# A helical minibinder against a TetR family regulator

The starting design was an 88-residue minibinder that lay with its first and fourth helices against a largely helical surface of its target, a TetR family transcriptional regulator from Nonomuraea. All structures and outcomes described here were computed predictions, untested by experiment.

Target sequence: MVPGLREELFEGMWQGVLAGGYAEGARWIAEQRELGRVQTGDPEATAAVLLSSLTYYPLLRLLIGHTPGDLEPERFLAAWVEHAAVTLGLPPAARP

Starting binder: MKRFLKHFARGLAKFLGADEEALEELEEVLEEVEKSEDDDEEDAEKVYEALKEIARRSKDDDDDDAKKEFVLIVAAGIVLFVALVASA

Structure prediction before any mutation:
């Protein structure tokens, strides 16, 4: 275990990224909904789900050295973007 | 988006252990982003490049490589996410 890692996560991530970034991410998603670009019933919860999943995968790599199935970062990011598109109701090219 | 990027950039840079000089350089980039009339994707790319440079300049040891990977995956995801929404 890396000494001080818990404190670095709590203070660095929590005070800058998690406390403020989630709120501003929710605000941005709500603005995109107002513009008709995304569809979501709850921008705050949607931001929390998307940002949490984005940060948890590389957190697991940091803490335990790999992820289930040894999924590569590039494949994770591609899948994450596809999941985000579905979650936000973004049209694939084939949508009516 | 500018405030979102500023919160993430600052938190991730501190997580990397960026020194005072690197943090001042980041703040200059964030001021440029705040004042710019660029679209959200260009702003996100500027922040990503700044974090990438901070990670490149960070002192190398075993735990720093894992922290660098964490920051770059998250930052890349944010750029891709913004690009996805911008294309909608």

Helix 1 of the binder rested on the target around Val17 and Gly21. Helix 4 ran from target Arg61 and Leu62 across a hydrophobic stretch to target Trp28 and Val38. Each step made substitutions in the reference, meaning the best binder so far, and only an improvement replaced it.

## Helix 4 near target Trp80 and Val81

The first step was Glu42Val/Phe81Asn. Binder Glu42, in helix 3, had no lasting contact with the target, whereas Phe81 lay among target Trp28, Ile29, Leu50, Trp80, Ala84 and Leu88. With this pair, the binder was predicted to bind more avidly, and it became the reference. Asn81 kept only target Trp80 and Val42 stayed off the interface, but binder Ile73 gained target Phe76 and binder Val82 gained target Trp28. Removing the ring may have let helix 4 settle differently, although neither substitution was tested alone.

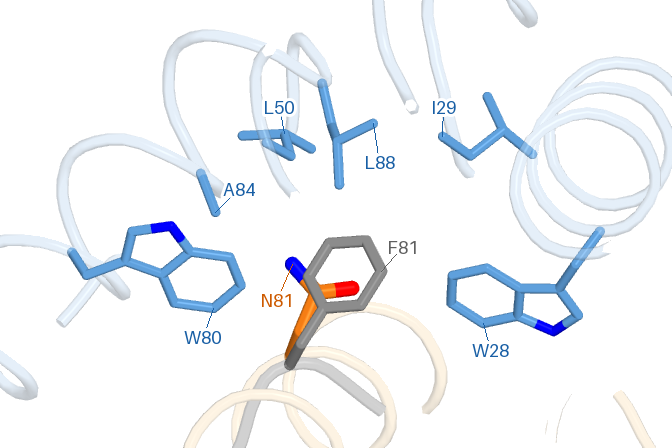
Phe81Asn among target Trp28, Trp80 and Leu88, with the old side chain gray, the new one orange and target residues blue. Throughout, dashed lines are the polar contacts of just the one model drawn; the text follows the consensus of the predictions, so the two can differ.

Leu80Arg replaced a leucine that touched target Val81. Its effect on modelled binding was to strengthen it, and Arg80 was carried forward. The arginine lay against target Leu77 and Val81 and formed a salt bridge with target Glu74. Its long aliphatic stem probably did the leucine's job while its charged tip reached a new partner.

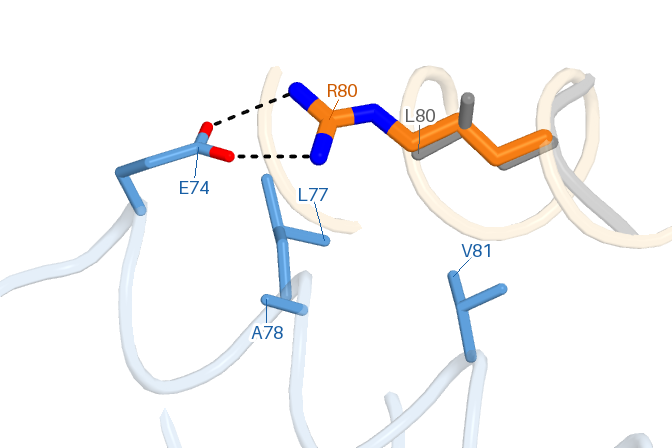
Leu80Arg beside target Glu74, Leu77 and Val81.

## Helix 1 and the length of helix 4

In His7Gly/Ala66Val/Ile73Trp, the histidine had touched target Gly20, the alanine target Leu62, and the isoleucine target Tyr57, Pro58, Pro73, Phe76 and Leu77. The main finding was a greatly weakened predicted interaction. The binder could no longer be placed reliably. Tryptophan may have been too large for the isoleucine's site, and glycine may have loosened helix 1.

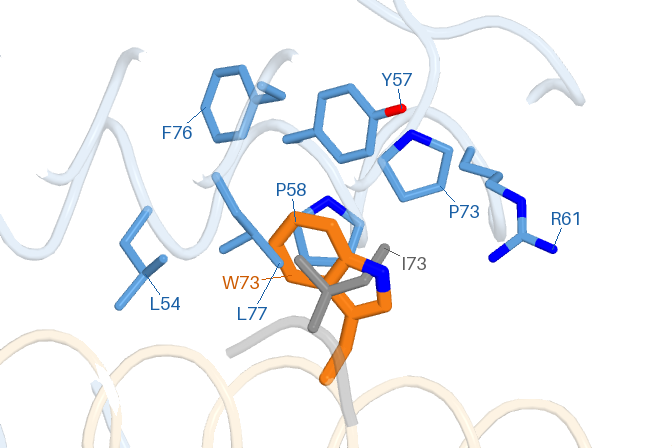
Ile73Trp among target Tyr57, Pro58, Phe76 and Leu77.

Before Leu12Trp/Ala66Gly/Gly77Ala, binder Leu12 met target Met13, Ala66 met target Leu62, and Gly77 grazed target Leu54, Leu77 and Trp80. Carrying these substitutions, the modelled complex appeared less stable than the reference. Trp12 reached target Thr55 and Ala77 pressed against target Leu54 and Trp80, but Gly66 hardly reached Leu62. Other losses included the salt bridge from binder Arg3 to target Glu24, suggesting that added bulk had shifted the binder.

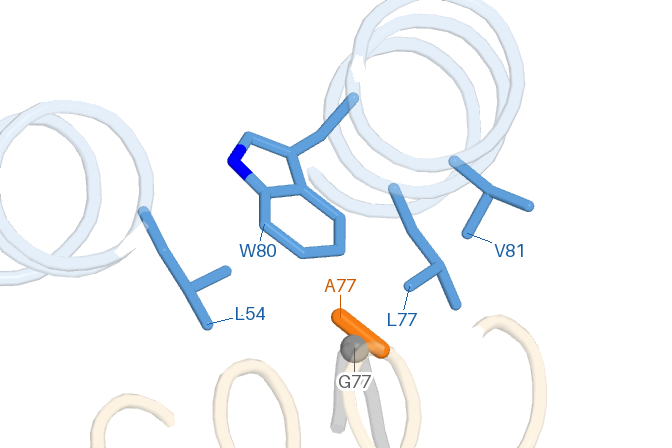
Gly77Ala facing target Leu54, Leu77 and Trp80.

Phe4Tyr/Ile78Pro/Arg80Lys altered a ring lying on target Gly21, Glu24, Gly25 and Leu51, an isoleucine against target Leu54, and the arginine paired with target Glu74. With these changes, the binder was expected to bind far less avidly. No dependable arrangement emerged. Proline, which interrupts helical hydrogen bonding, was a plausible cause, though its effect was not isolated.

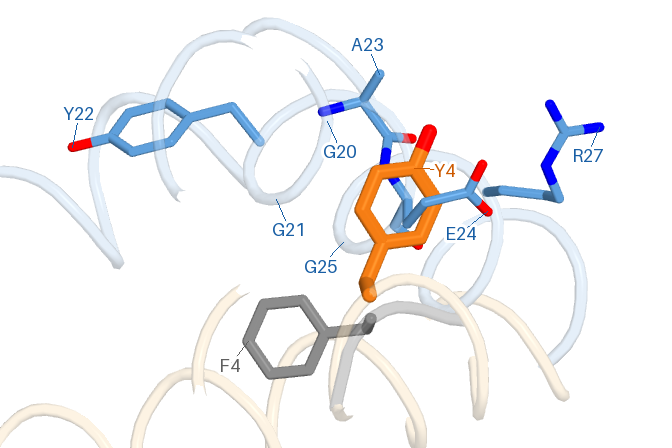
Phe4Tyr, laid onto the earlier design's pose, near target Gly21, Glu24 and Gly25.

Glu69Gly removed a side chain that leaned on target Arg61 and formed a salt bridge with it. What this did to predicted binding was to weaken it severely. Gly69 made no persistent contact, and the distant bridge from binder Arg3 to target Glu24 also disappeared. Both the missing charge pair and glycine's flexibility within a helix probably contributed.

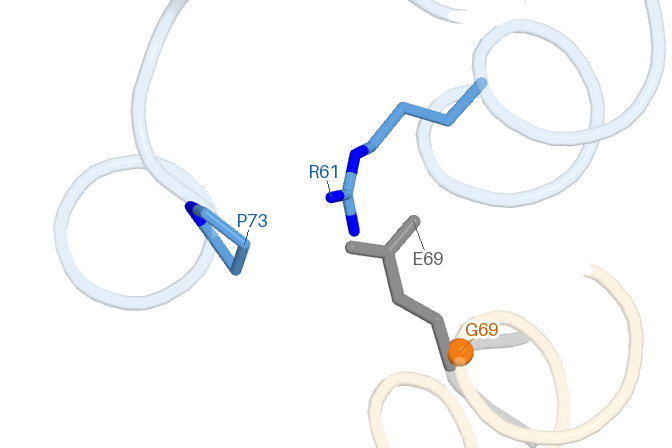
Glu69Gly beside target Arg61 and Pro73.

Arg3Lys/Gly11Ala/Ile73Leu changed the arginine bridging to target Glu24, a glycine skimming target Gly12, and the isoleucine nestled among target Pro58, Phe76 and their neighbors. The point to note was a much weaker computed interaction. The variant's position was too uncertain for contacts to explain this. Even conservative substitutions change shape, which a close fit may not have tolerated.

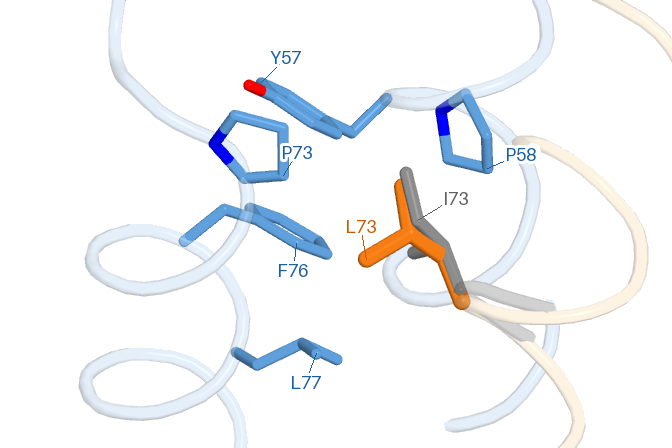
Ile73Leu among target Tyr57, Pro58, Pro73, Phe76 and Leu77.

## The two ends of helix 4

Asn81Leu/Leu84Ala replaced the asparagine against target Trp80 and a leucine against target Val81 and Pro96. The modelled complex carrying them looked less stable than the reference. Leu81 added target Trp28 and Leu88, while Ala84 only brushed target Leu90 and Ala94. Either lost packing at binder position 84 or renewed hydrophobic bulk at 81 could have been responsible.

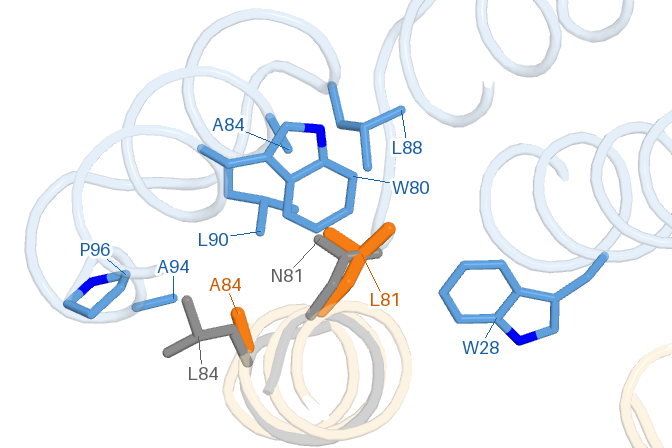
Asn81Leu/Leu84Ala with target Trp28, Trp80, Leu88 and Leu90.

Val85Ile enlarged a residue enclosed by target Trp28, Gln32, Arg37, Val38 and Leu90. With isoleucine there, the binder was predicted to hold the target much less tightly. Ile85 kept those neighbors and added target Leu88, but binder Val74 lost target Leu54. The site was perhaps already full, so that one extra carbon displaced the helix.

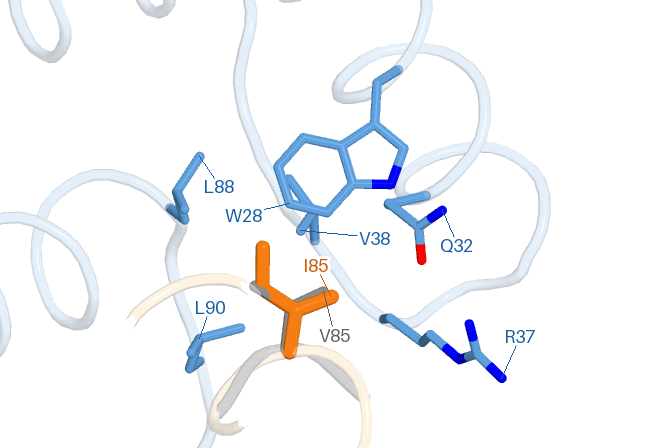
Val85Ile among target Trp28, Gln32, Arg37 and Val38.

In Phe8Tyr/Phe70Thr/Val82Phe, binder Phe8 had only grazed target Val17, Phe70 had covered target Met13, Thr55, Pro58 and Leu59, and Val82 had touched target Trp28. The effect on computed binding was a large loss. Tyr8 and Phe82 kept the same partners, but Thr70 retained only target Pro58, hydrogen bonding to its backbone. That bond probably could not repay the loss of a broad aromatic surface. Binder Asp40 also lost its hydrogen bond to target Trp28.

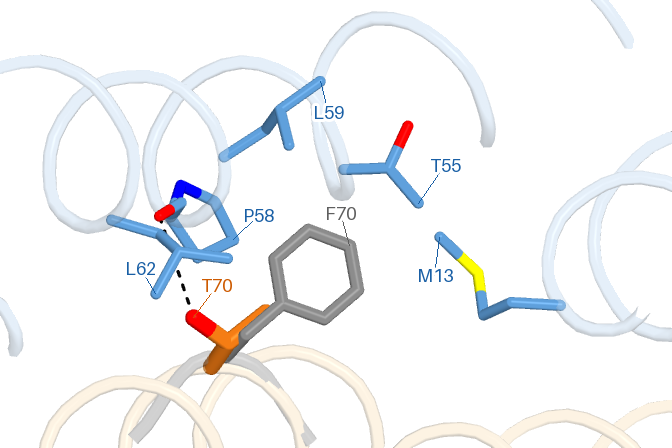
Phe70Thr beside target Met13, Thr55, Pro58 and Leu59.

Asn81Trp/Leu84Trp returned to the asparagine on target Trp80 and the leucine on target Val81 and Pro96. The essential result was that the pair sharply weakened the predicted interaction. Both tryptophans found additional neighbors, yet binder Phe70 lost target Thr55, Val74 lost target Leu54, and Val85 lost target Leu90. The large rings seemed to gain local contact at the expense of the rest of the helix.

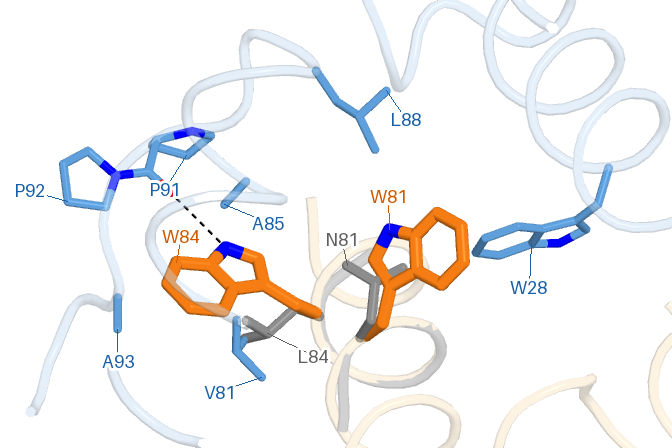
Asn81Trp/Leu84Trp with target Trp28, Val81, Ala85 and Leu88.

Lys14Asp/Leu84Val reversed a charge next to target Gly12 and shortened the same leucine. With both in place, the modelled complex appeared about as stable as the reference, which was retained. Asp14 lay just within reach of target Glu11 and Gly12, and Val84 kept target Pro96. Both positions seemed to allow some variation, although binder Val85 lost target Val38 and Leu90.

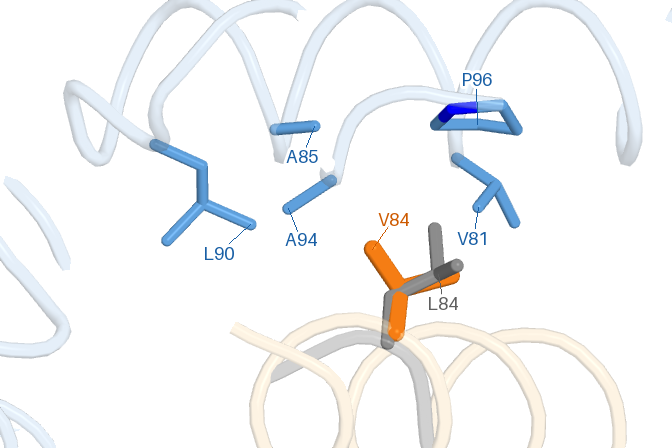
Leu84Val near target Val81, Leu90 and Pro96.

Phe70Ala/Val74Tyr changed the ring spanning target Met13, Thr55, Pro58 and Leu59, and a valine on target Leu54 and Thr55. With this pair, far less avid binding was predicted. Ala70 reached only target Pro58, and Tyr74 met the same residues as the valine. A ring one turn along the helix apparently could not stand in for Phe70.

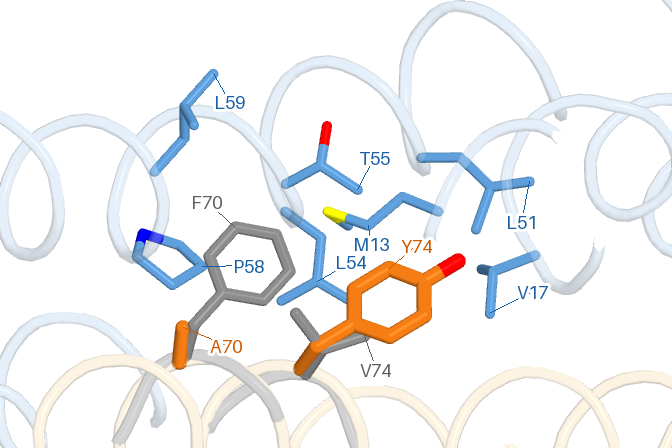
Phe70Ala/Val74Tyr with target Met13, Leu54, Thr55 and Pro58.

## Target Trp28 and the surface beneath helix 1

Phe4Leu/Val85Phe replaced the ring over target Gly21 and Gly25 and the enclosed valine beside target Trp28. What the pair did to modelled binding was to weaken it greatly. Leu4 kept only target Glu24, Phe85 exchanged target Gln32 and Arg37 for Leu88, and binder Asp40 and Val82 both lost target Trp28. Crowding at position 85 was again plausible, and leucine may have covered the glycines less well than a flat ring.

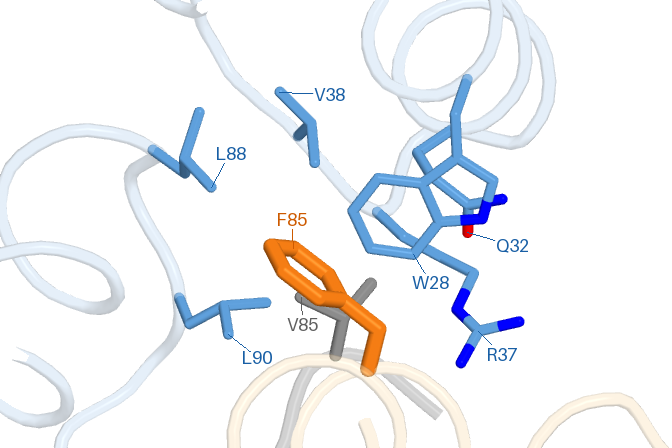
Val85Phe among target Trp28, Val38, Leu88 and Leu90.

Gly11Tyr/Asp40Ile altered the glycine close to target Gly12 and the aspartate hydrogen bonded to target Trp28. The chief result was a far weaker predicted interaction. No trustworthy placement was found. Isoleucine's side chain could not supply that hydrogen bond, and position 11 may have lacked room for tyrosine, as perhaps for alanine earlier.

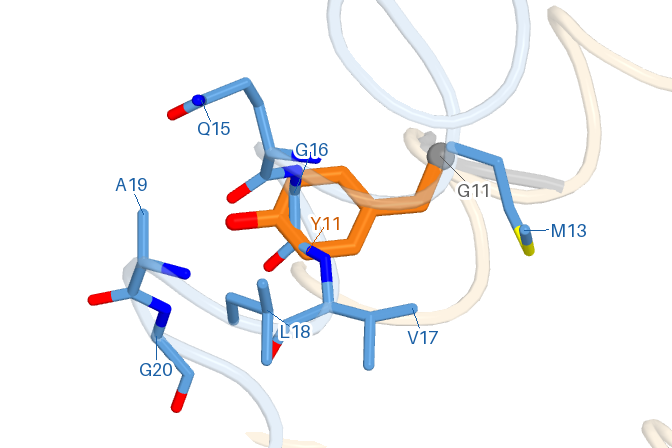
Gly11Tyr, laid onto the earlier design's pose, near target Met13, Gly16 and Val17.

In Phe8Met/Ile54Val/Ala75Gly, the phenylalanine had made only glancing contact with target Val17, and the other two residues had no stable target partner. Carrying these substitutions, the modelled complex appeared more stable than the reference and replaced it. Met8 settled against target Val17 and Gly21, while binder Val54 and Gly75 remained off the interface. Flexible methionine may have followed this surface better than the ring, but its contribution was not isolated.

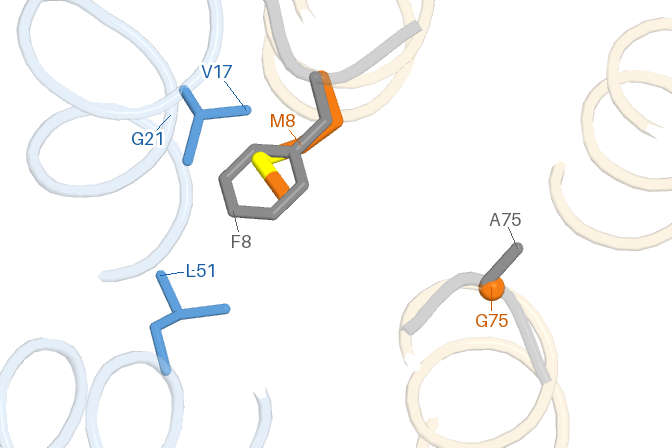
Phe8Met/Ala75Gly with target Val17, Gly21 and Leu51.

## The interface as a whole

That variant was the best overall and was predicted to bind far better than the starting design. It carried Phe8Met/Glu42Val/Ile54Val/Ala75Gly/Leu80Arg/Phe81Asn.

Final binder: MKRFLKHMARGLAKFLGADEEALEELEEVLEEVEKSEDDDEVDAEKVYEALKEVARRSKDDDDDDAKKEFVLIVGAGIVRNVALVASA

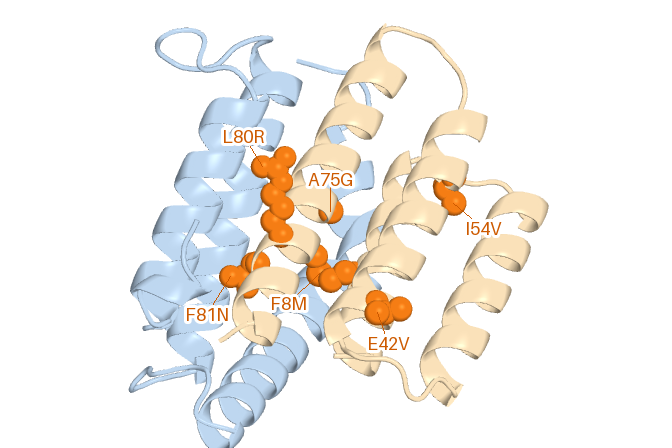
The final complex, with the target pale blue, the binder pale orange and side chains that differ from the start as orange spheres.

The predictions favored a closely fitted, largely hydrophobic helix 4 secured by salt bridges. Single substitutions gave the clearest evidence, supporting binder Glu69 opposite target Arg61, Arg80 opposite target Glu74, and a side chain no larger than valine at position 85. Combined substitutions suggested, less firmly, keeping the binder's aromatic Phe4 and Phe70, branched Ile73, small Gly11 and hydrogen-bonding Asp40, with flexible methionine at 8 and compact, polar asparagine at 81.

The predictions disfavored variants with large hydrophobic residues at binder position 81, extra bulk at 85, small residues at 70 or proline within helix 4. On this target, they favored side chains that filled the available space while leaving contacts elsewhere along the helix intact.